The starting design is a nanobody (VHH) modelled against a VWA domain-containing protein, possibly just one domain of it. Both chains are numbered sequentially, without an antibody numbering scheme.

Target: MQKPARFLVIIDAGGSMVARLFDDTRALVSEIDASTEEVAVMTAALTPTRTALDADWDEALQGHSRAERAGAEVYTLDV

Starting nanobody: QVQLVESGGGLVQAGGSLRLSCAASGSISNVLLMGWYRQAPGKQRELVAAINLVGPIYYADSVKGRFTLSRDNAKNTVYLQMNSLKPEDTAVYYCNVRDKRSYWGQGTQVTVSS

Here is the predicted structure of the unmutated complex.
Amino acid sequence: MQKPARFLVIIDAGGSMVARLFDDTRALVSEIDASTEEVAVMTAALTPTRTALDADWDEALQGHSRAERAGAEVYTLDV
Amino acid sequence: QVQLVESGGGLVQAGGSLRLSCAASGSISNVLLMGWYRQAPGKQRELVAAINLVGPIYYADSVKGRFTLSRDNAKNTVYLQMNSLKPEDTAVYYCNVRDKRSYWGQGTQVTVSS
């Protein structure tokens, strides 16, 4: 049984949007390619975490460049 | 697993109305997107109307003012009320639910005759 997703992370990878879901330990649960319109729907009325880059997220997002990680938006999902 | 049951498609004359329904069964914990896409022959699938659990409703510019998305949370059902239908609305309409995975209905044909 997979753990529930607690975080949605939106990354702009050179004009392509990637949505990644993480559990409460910041382990990857799934990833979804998404258009800009789909991202806007997914994130509507959500507020991103103001600490977009901290040590825990920098480690969790190591597959992305530093610029991509710096621009990443993290949203907390209500379980 | 999530199962989607679509209904409400059919043939209607221009200016008419149809109401599409999509009932989701199973456990859905974090709905990122729930709504409707359409695809006409030879065209790319396009997003028509969608919502997450808390946000405002998105509508494509081509359907604003004519289509209304609504939800019945008790039934885990989303509806698409389509009014003032035009021949260019002719397409297969697909229900889509995204939580940690993306689930699609089998599609329902909407045909608008002039």

The nanobody sits against a target helix carrying E38, V41 and M42. Its L33, A50 and Y58 gather around V41, while its Y37 and R98 engage E38. Nanobody N52 hydrogen-bonds to the backbone where the helix ends, and L32 reaches from M42 to the target's strand residues L21 and L77.

Every structure and binding effect here is a computed prediction, not a measurement. Each mutant is compared with the parent sequence, the best design up to that point.

## Mutant 1: N52E and V54I

For N52E with V54I, predicted binding to the target is lower. In the parent, N52 of CDR2 hydrogen-bonds to the backbone of target V41, M42 and A44, while V54 only grazes the following loop. The mutant has no reliable pose. Glutamate cannot donate hydrogen bonds as asparagine does, a plausible cause, though V54I may contribute.

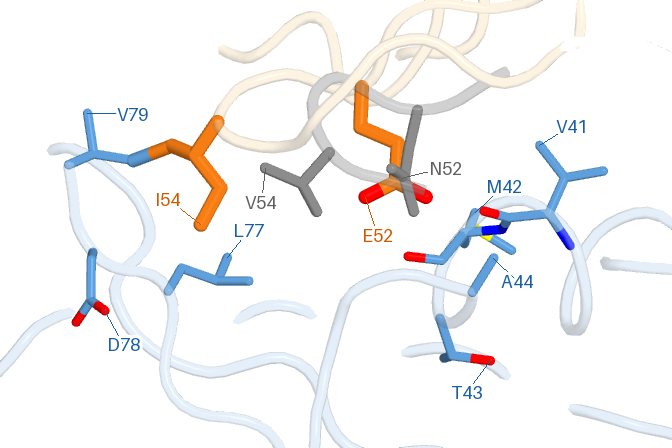
N52E and V54I near target V41 to A44 and L77 to V79, with old side chains gray, new ones orange and target residues blue. The close-ups each come from a single predicted structure, whose polar contacts are dashed; the text follows the consensus of the predictions, so the two can differ.

## Mutant 2: P56G

Computed for P56G: tighter binding to the target. This CDR2 proline rests on target A44, which glycine merely brushes, and the pose shifts. Nanobody L32, L33 and L47 gain packing against target I32, M42 and E37 respectively, while Y37 and K100 lose contacts. A more flexible backbone may let the nanobody settle better. P56G joins the parent sequence.

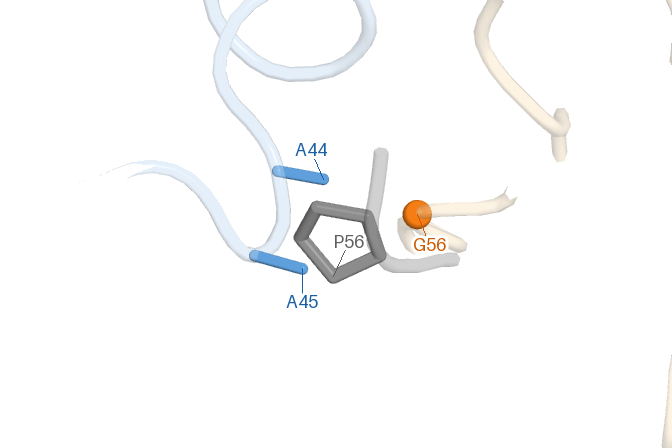
P56G beside target A44 and A45, with the old nanobody laid onto the new pose.

## Mutant 3: A50F and G56E

Flagging A50F with G56E: probably looser than the parent sequence in the model. In CDR2, F50 meets target V41 just as alanine does, and E56 adds packing on A45, but nanobody L32 loses target M42. Either crowding by the ring or the loss of glycine's flexibility could be responsible.

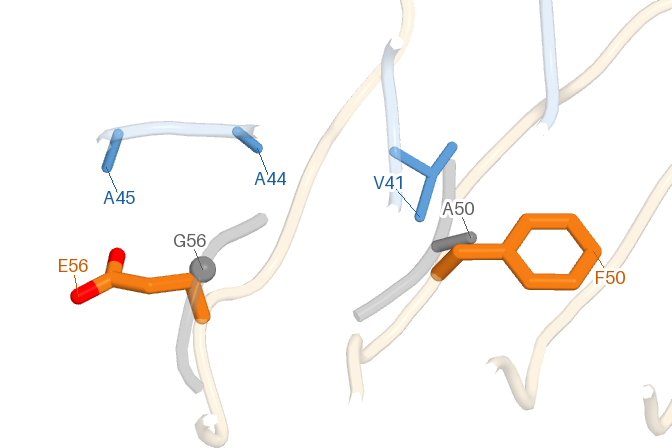
A50F and G56E near target V41, A44 and A45.

## Mutant 4: L32Y and L33F

Variant L32Y with L33F, scored against the target: a predicted gain in affinity. In CDR1, Y32 keeps leucine's packing on target L21, I32 and M42, and adds hydrogen bonds to S30 and the E31 backbone. F33 covers the same target residues as leucine: E38, V41 and M42. Larger rings may fill the space between helix and strands better, though the credit cannot be divided. Both are carried forward.

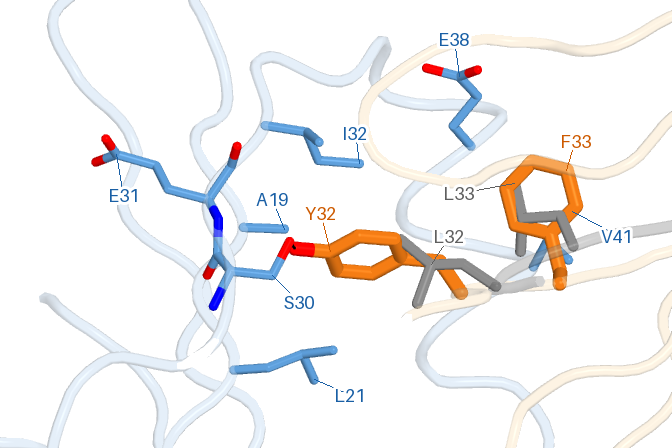
L32Y and L33F among target L21, S30, E31, I32, E38 and V41.

## Mutant 5: N52F and I57V

For N52F with I57V, predicted binding is much lower. F52 still touches target M42 but cannot make asparagine's backbone hydrogen bonds. The pose shifts, and nanobody Y32 lets go of target S30. Since I57 of CDR2 only skims target A44, losing N52 is the likelier cause.

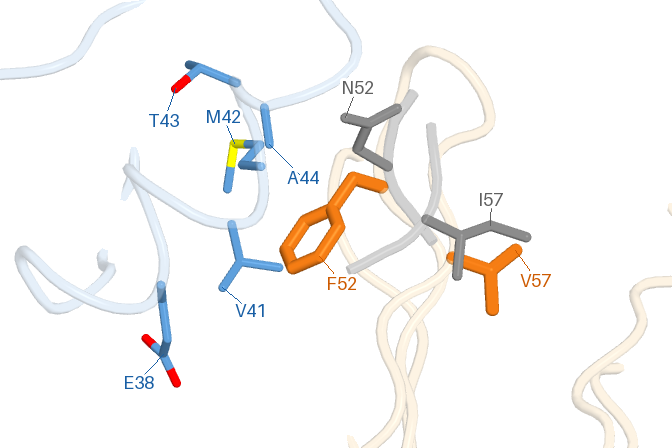
N52F and I57V near target E38 and V41 to A44.

## Mutant 6: Y58L

Computed for Y58L: essentially unaltered binding. Leucine lies against target A40 and V41 just as tyrosine does, suggesting that this CDR2 position needs no ring. The parent keeps Y58.

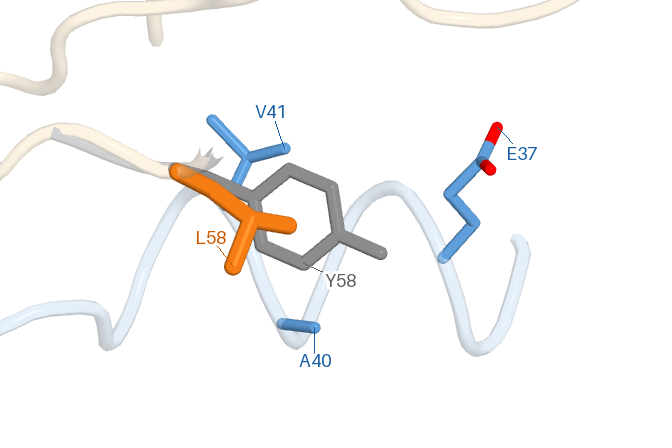
Y58L beside target E37, A40 and V41.

## Mutant 7: R98I and S102T

Flagging R98I with S102T: predicted to be far looser than the parent sequence. R98 of CDR3 forms a salt bridge with target E38 and a hydrogen bond to the D33 backbone. Isoleucine keeps only the packing on target I32. S102 hardly reaches E38 and T102 makes no lasting contact, so arginine's lost polar bonds probably matter more.

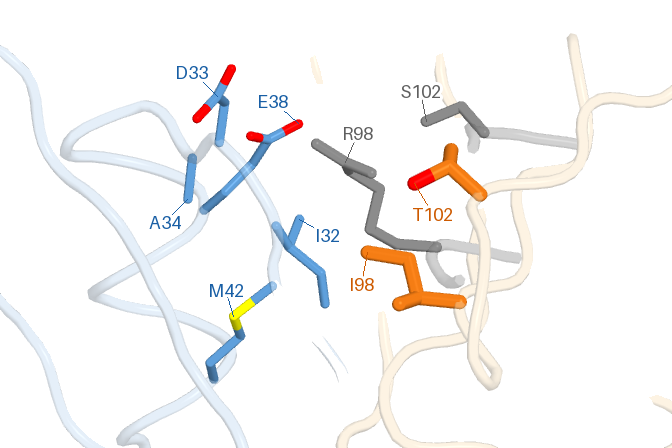
R98I and S102T near target I32, D33, A34, E38 and M42.

## Mutant 8: N30L and D99M

Variant N30L with D99M, scored against the target: a computed gain in affinity. Position 30 in CDR1 trades a hydrogen bond to target Q2 and contact with S30 for hydrophobic packing on L21. Position 99 in CDR3 only grazes target I32, before and after. The new packing may help, as may removing a negative charge near an acidic surface. Both substitutions enter the parent sequence.

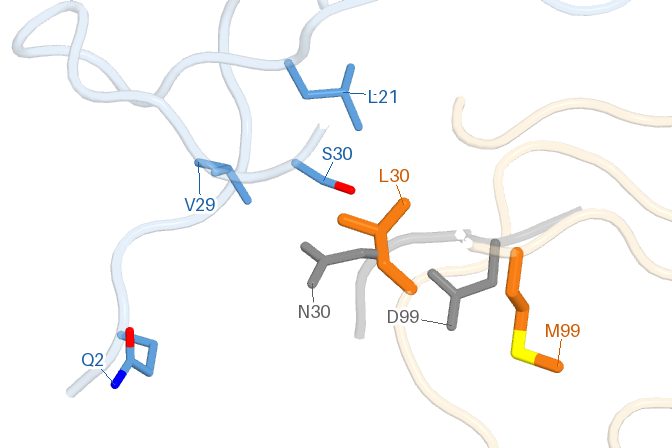
N30L and D99M near target Q2, L21, V29 and S30.

## Mutant 9: Y58V and R98N

For Y58V with R98N, modelled binding is much lower. V58 holds target V41 but loses A40. The short, neutral N98 gives up both the salt bridge to target E38 and the bond to D33. As position 58 tolerates leucine, suspicion falls mainly on R98N.

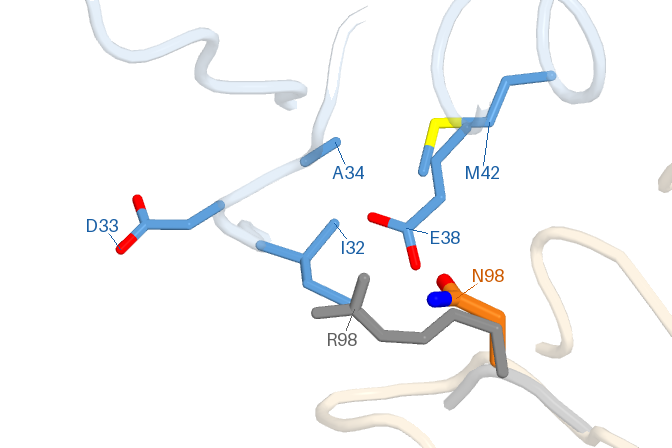
R98N near target I32, D33, A34, E38 and M42.

## Mutant 10: F33R and N52M

Computed for F33R with N52M: far weaker binding. No dependable pose emerges, so the new contacts are unknown. The pair removes both the ring lying on the target helix and the amide bonded to its end, and either loss could be damaging.

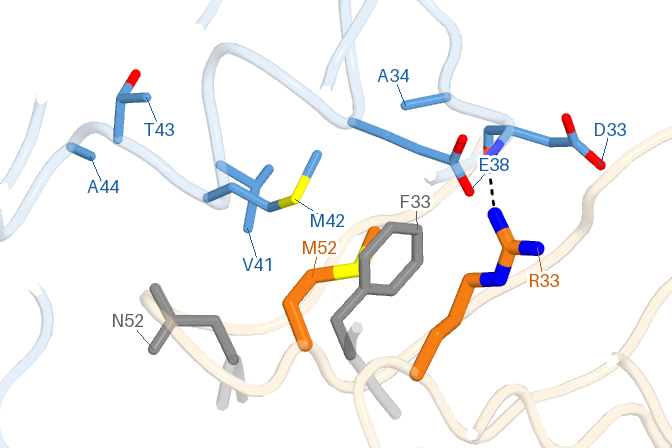
F33R and N52M near target D33, E38 and V41 to A44.

## Mutant 11: Y32S

Flagging Y32S: probably looser than the parent sequence, by prediction. Serine scarcely reaches target L21, I32 and M42, and the hydrogen bonds to S30 and E31 disappear. A hydroxyl on a short side chain evidently cannot stand in for tyrosine.

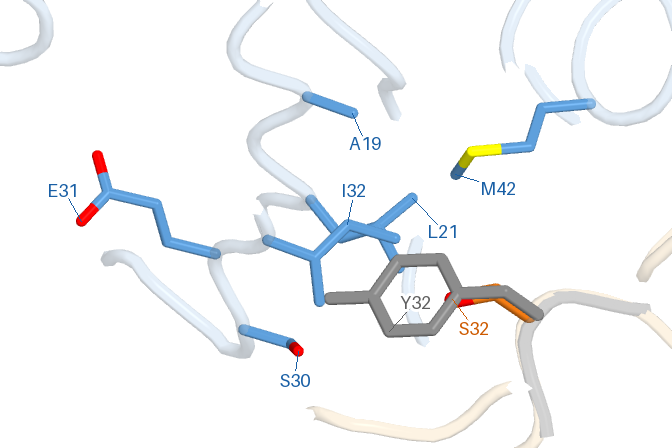
Y32S among target L21, S30, E31, I32 and M42.

## Mutant 12: F33R

Variant F33R, scored against the target: a large predicted loss in affinity. Arginine retains contact with target E38 and V41 and even forms a salt bridge with E38, but loses M42. The ion pair apparently cannot repay the cost of putting a charge on this hydrophobic patch. This substitution alone could account for mutant 10.

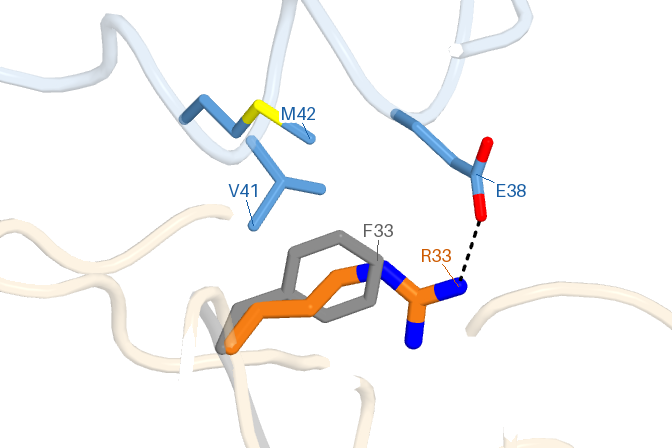
F33R against target E38, V41 and M42.

## Mutant 13: Y58K

For Y58K, predicted binding is steady. Lysine loses target A40 but still leans on V41, presumably through its hydrocarbon stem. The A40 contact seems dispensable, and the parent is unchanged.

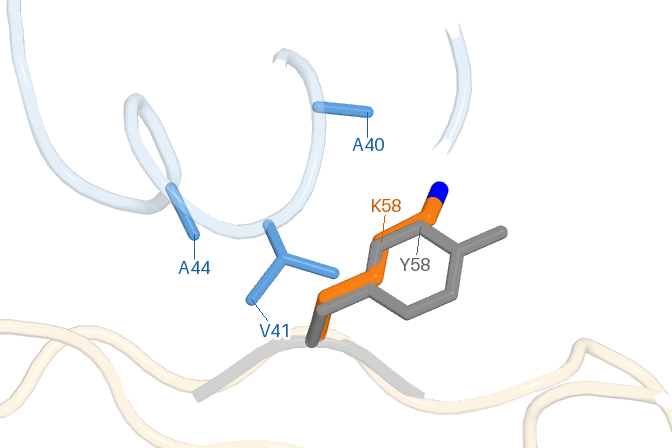
Y58K beside target A40, V41 and A44.

## Mutant 14: L53I and R98K

Computed for L53I with R98K: much weaker binding, with no trustworthy pose. In the parent, L53 of CDR2 nestles against target L21 and L77. Lysine keeps the charge at 98 but may be unable to engage target E38 and the D33 backbone together. Isoleucine's branching could also spoil the fit at 53.

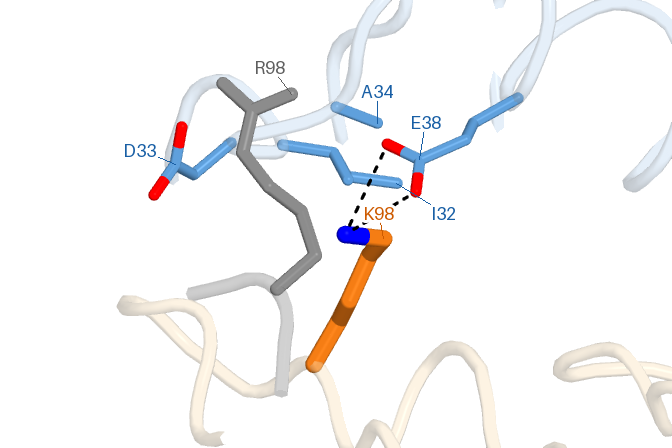
R98K near target I32, D33, A34 and E38.

## Mutant 15: I57Y and K100Y

Flagging I57Y with K100Y: expected to be far looser than the parent sequence. Y57 finds no stable contact. In CDR3, Y100 exchanges lysine's hydrogen bond to the target E31 backbone for packing on Q2 and a backbone bond to S30. The pose shifts, moving nanobody L30 off target L21 and breaking Y32's hydrogen bonds. This rearrangement may be the cost, but neither substitution is isolated.

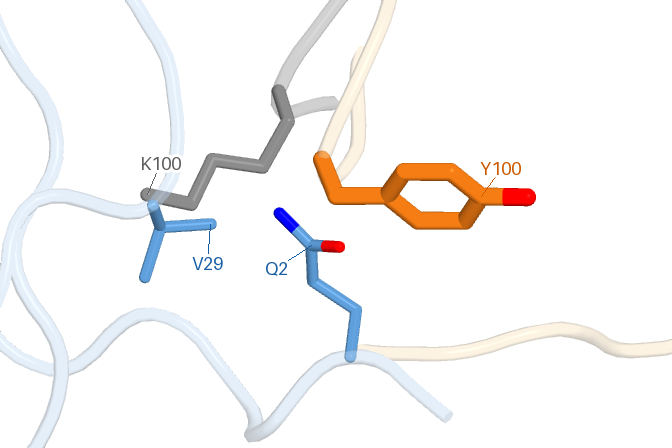
K100Y near target Q2 and V29, with the old nanobody laid onto the new pose.

## Mutant 16: Y58F

Variant Y58F, scored against the target: no real change in predicted affinity. Phenylalanine preserves the packing on target A40 and V41, so the hydroxyl appears to add little. Y58 stays.

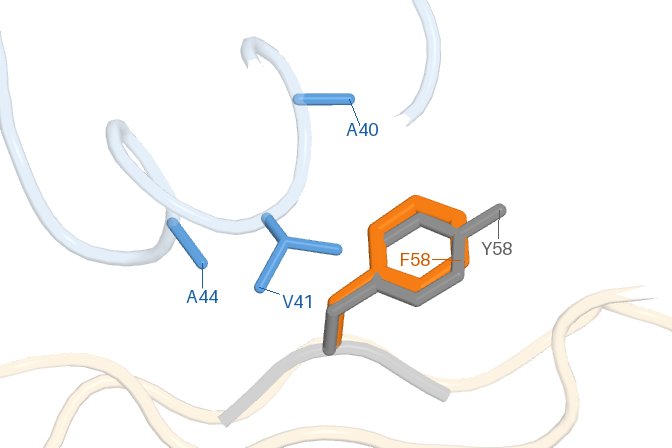
Y58F beside target A40, V41 and A44.

## Mutant 17: Y32F

For Y32F, predicted binding is about the same. Phenylalanine loses the hydrogen bonds but packs against target S30 and E31 as well as L21, I32 and M42. Set beside Y32S, this suggests that the ring matters more than the hydroxyl. The parent keeps Y32.

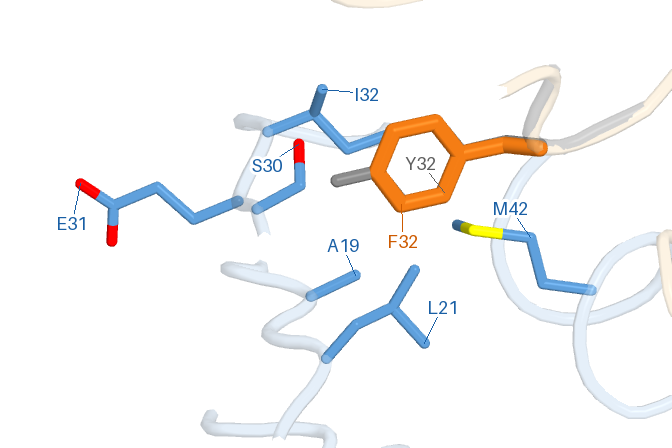
Y32F among target L21, S30, E31, I32 and M42.

## What this target wants

The best design overall is mutant 8, carrying N30L, L32Y, L33F, P56G and D99M. It has a confidently modelled interface and is predicted to bind far better than the starting nanobody.

Final sequence: QVQLVESGGGLVQAGGSLRLSCAASGSISLVYFMGWYRQAPGKQRELVAAINLVGGIYYADSVKGRFTLSRDNAKNTVYLQMNSLKPEDTAVYYCNVRMKRSYWGQGTQVTVSS

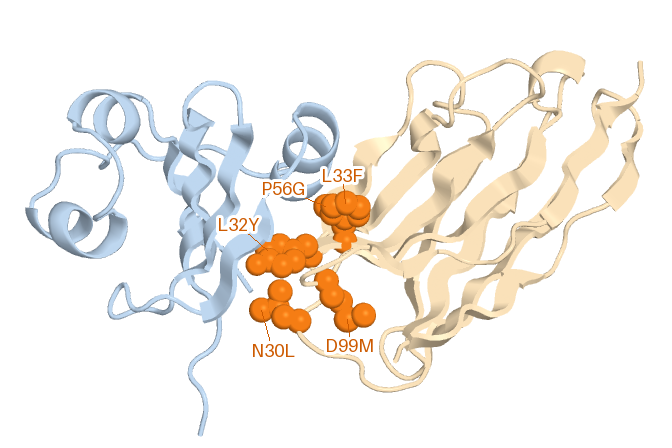
The final complex, with the target pale blue, the nanobody pale orange and side chains that differ from the start as orange spheres.

The predictions favor hydrophobic cover over the target's helix and neighboring strands. That means tyrosine or phenylalanine at nanobody position 32, over target L21, I32 and M42, and phenylalanine at 33, over V41 and M42. They also favor glycine over proline at 56, and leucine at 30 together with methionine at 99.

Two polar anchors look worth keeping: nanobody N52, bonded to the backbone at the helix end, and R98, linking target E38 and D33. Every mutant replacing either fares worse, though always with a second substitution present. Position 58 is permissive, accepting leucine, lysine or phenylalanine against target V41.

The predictions argue against shrinking position 32 to serine and against arginine at 33, even when it gains a salt bridge. They also disfavor the bulkier pairs A50F with G56E and I57Y with K100Y.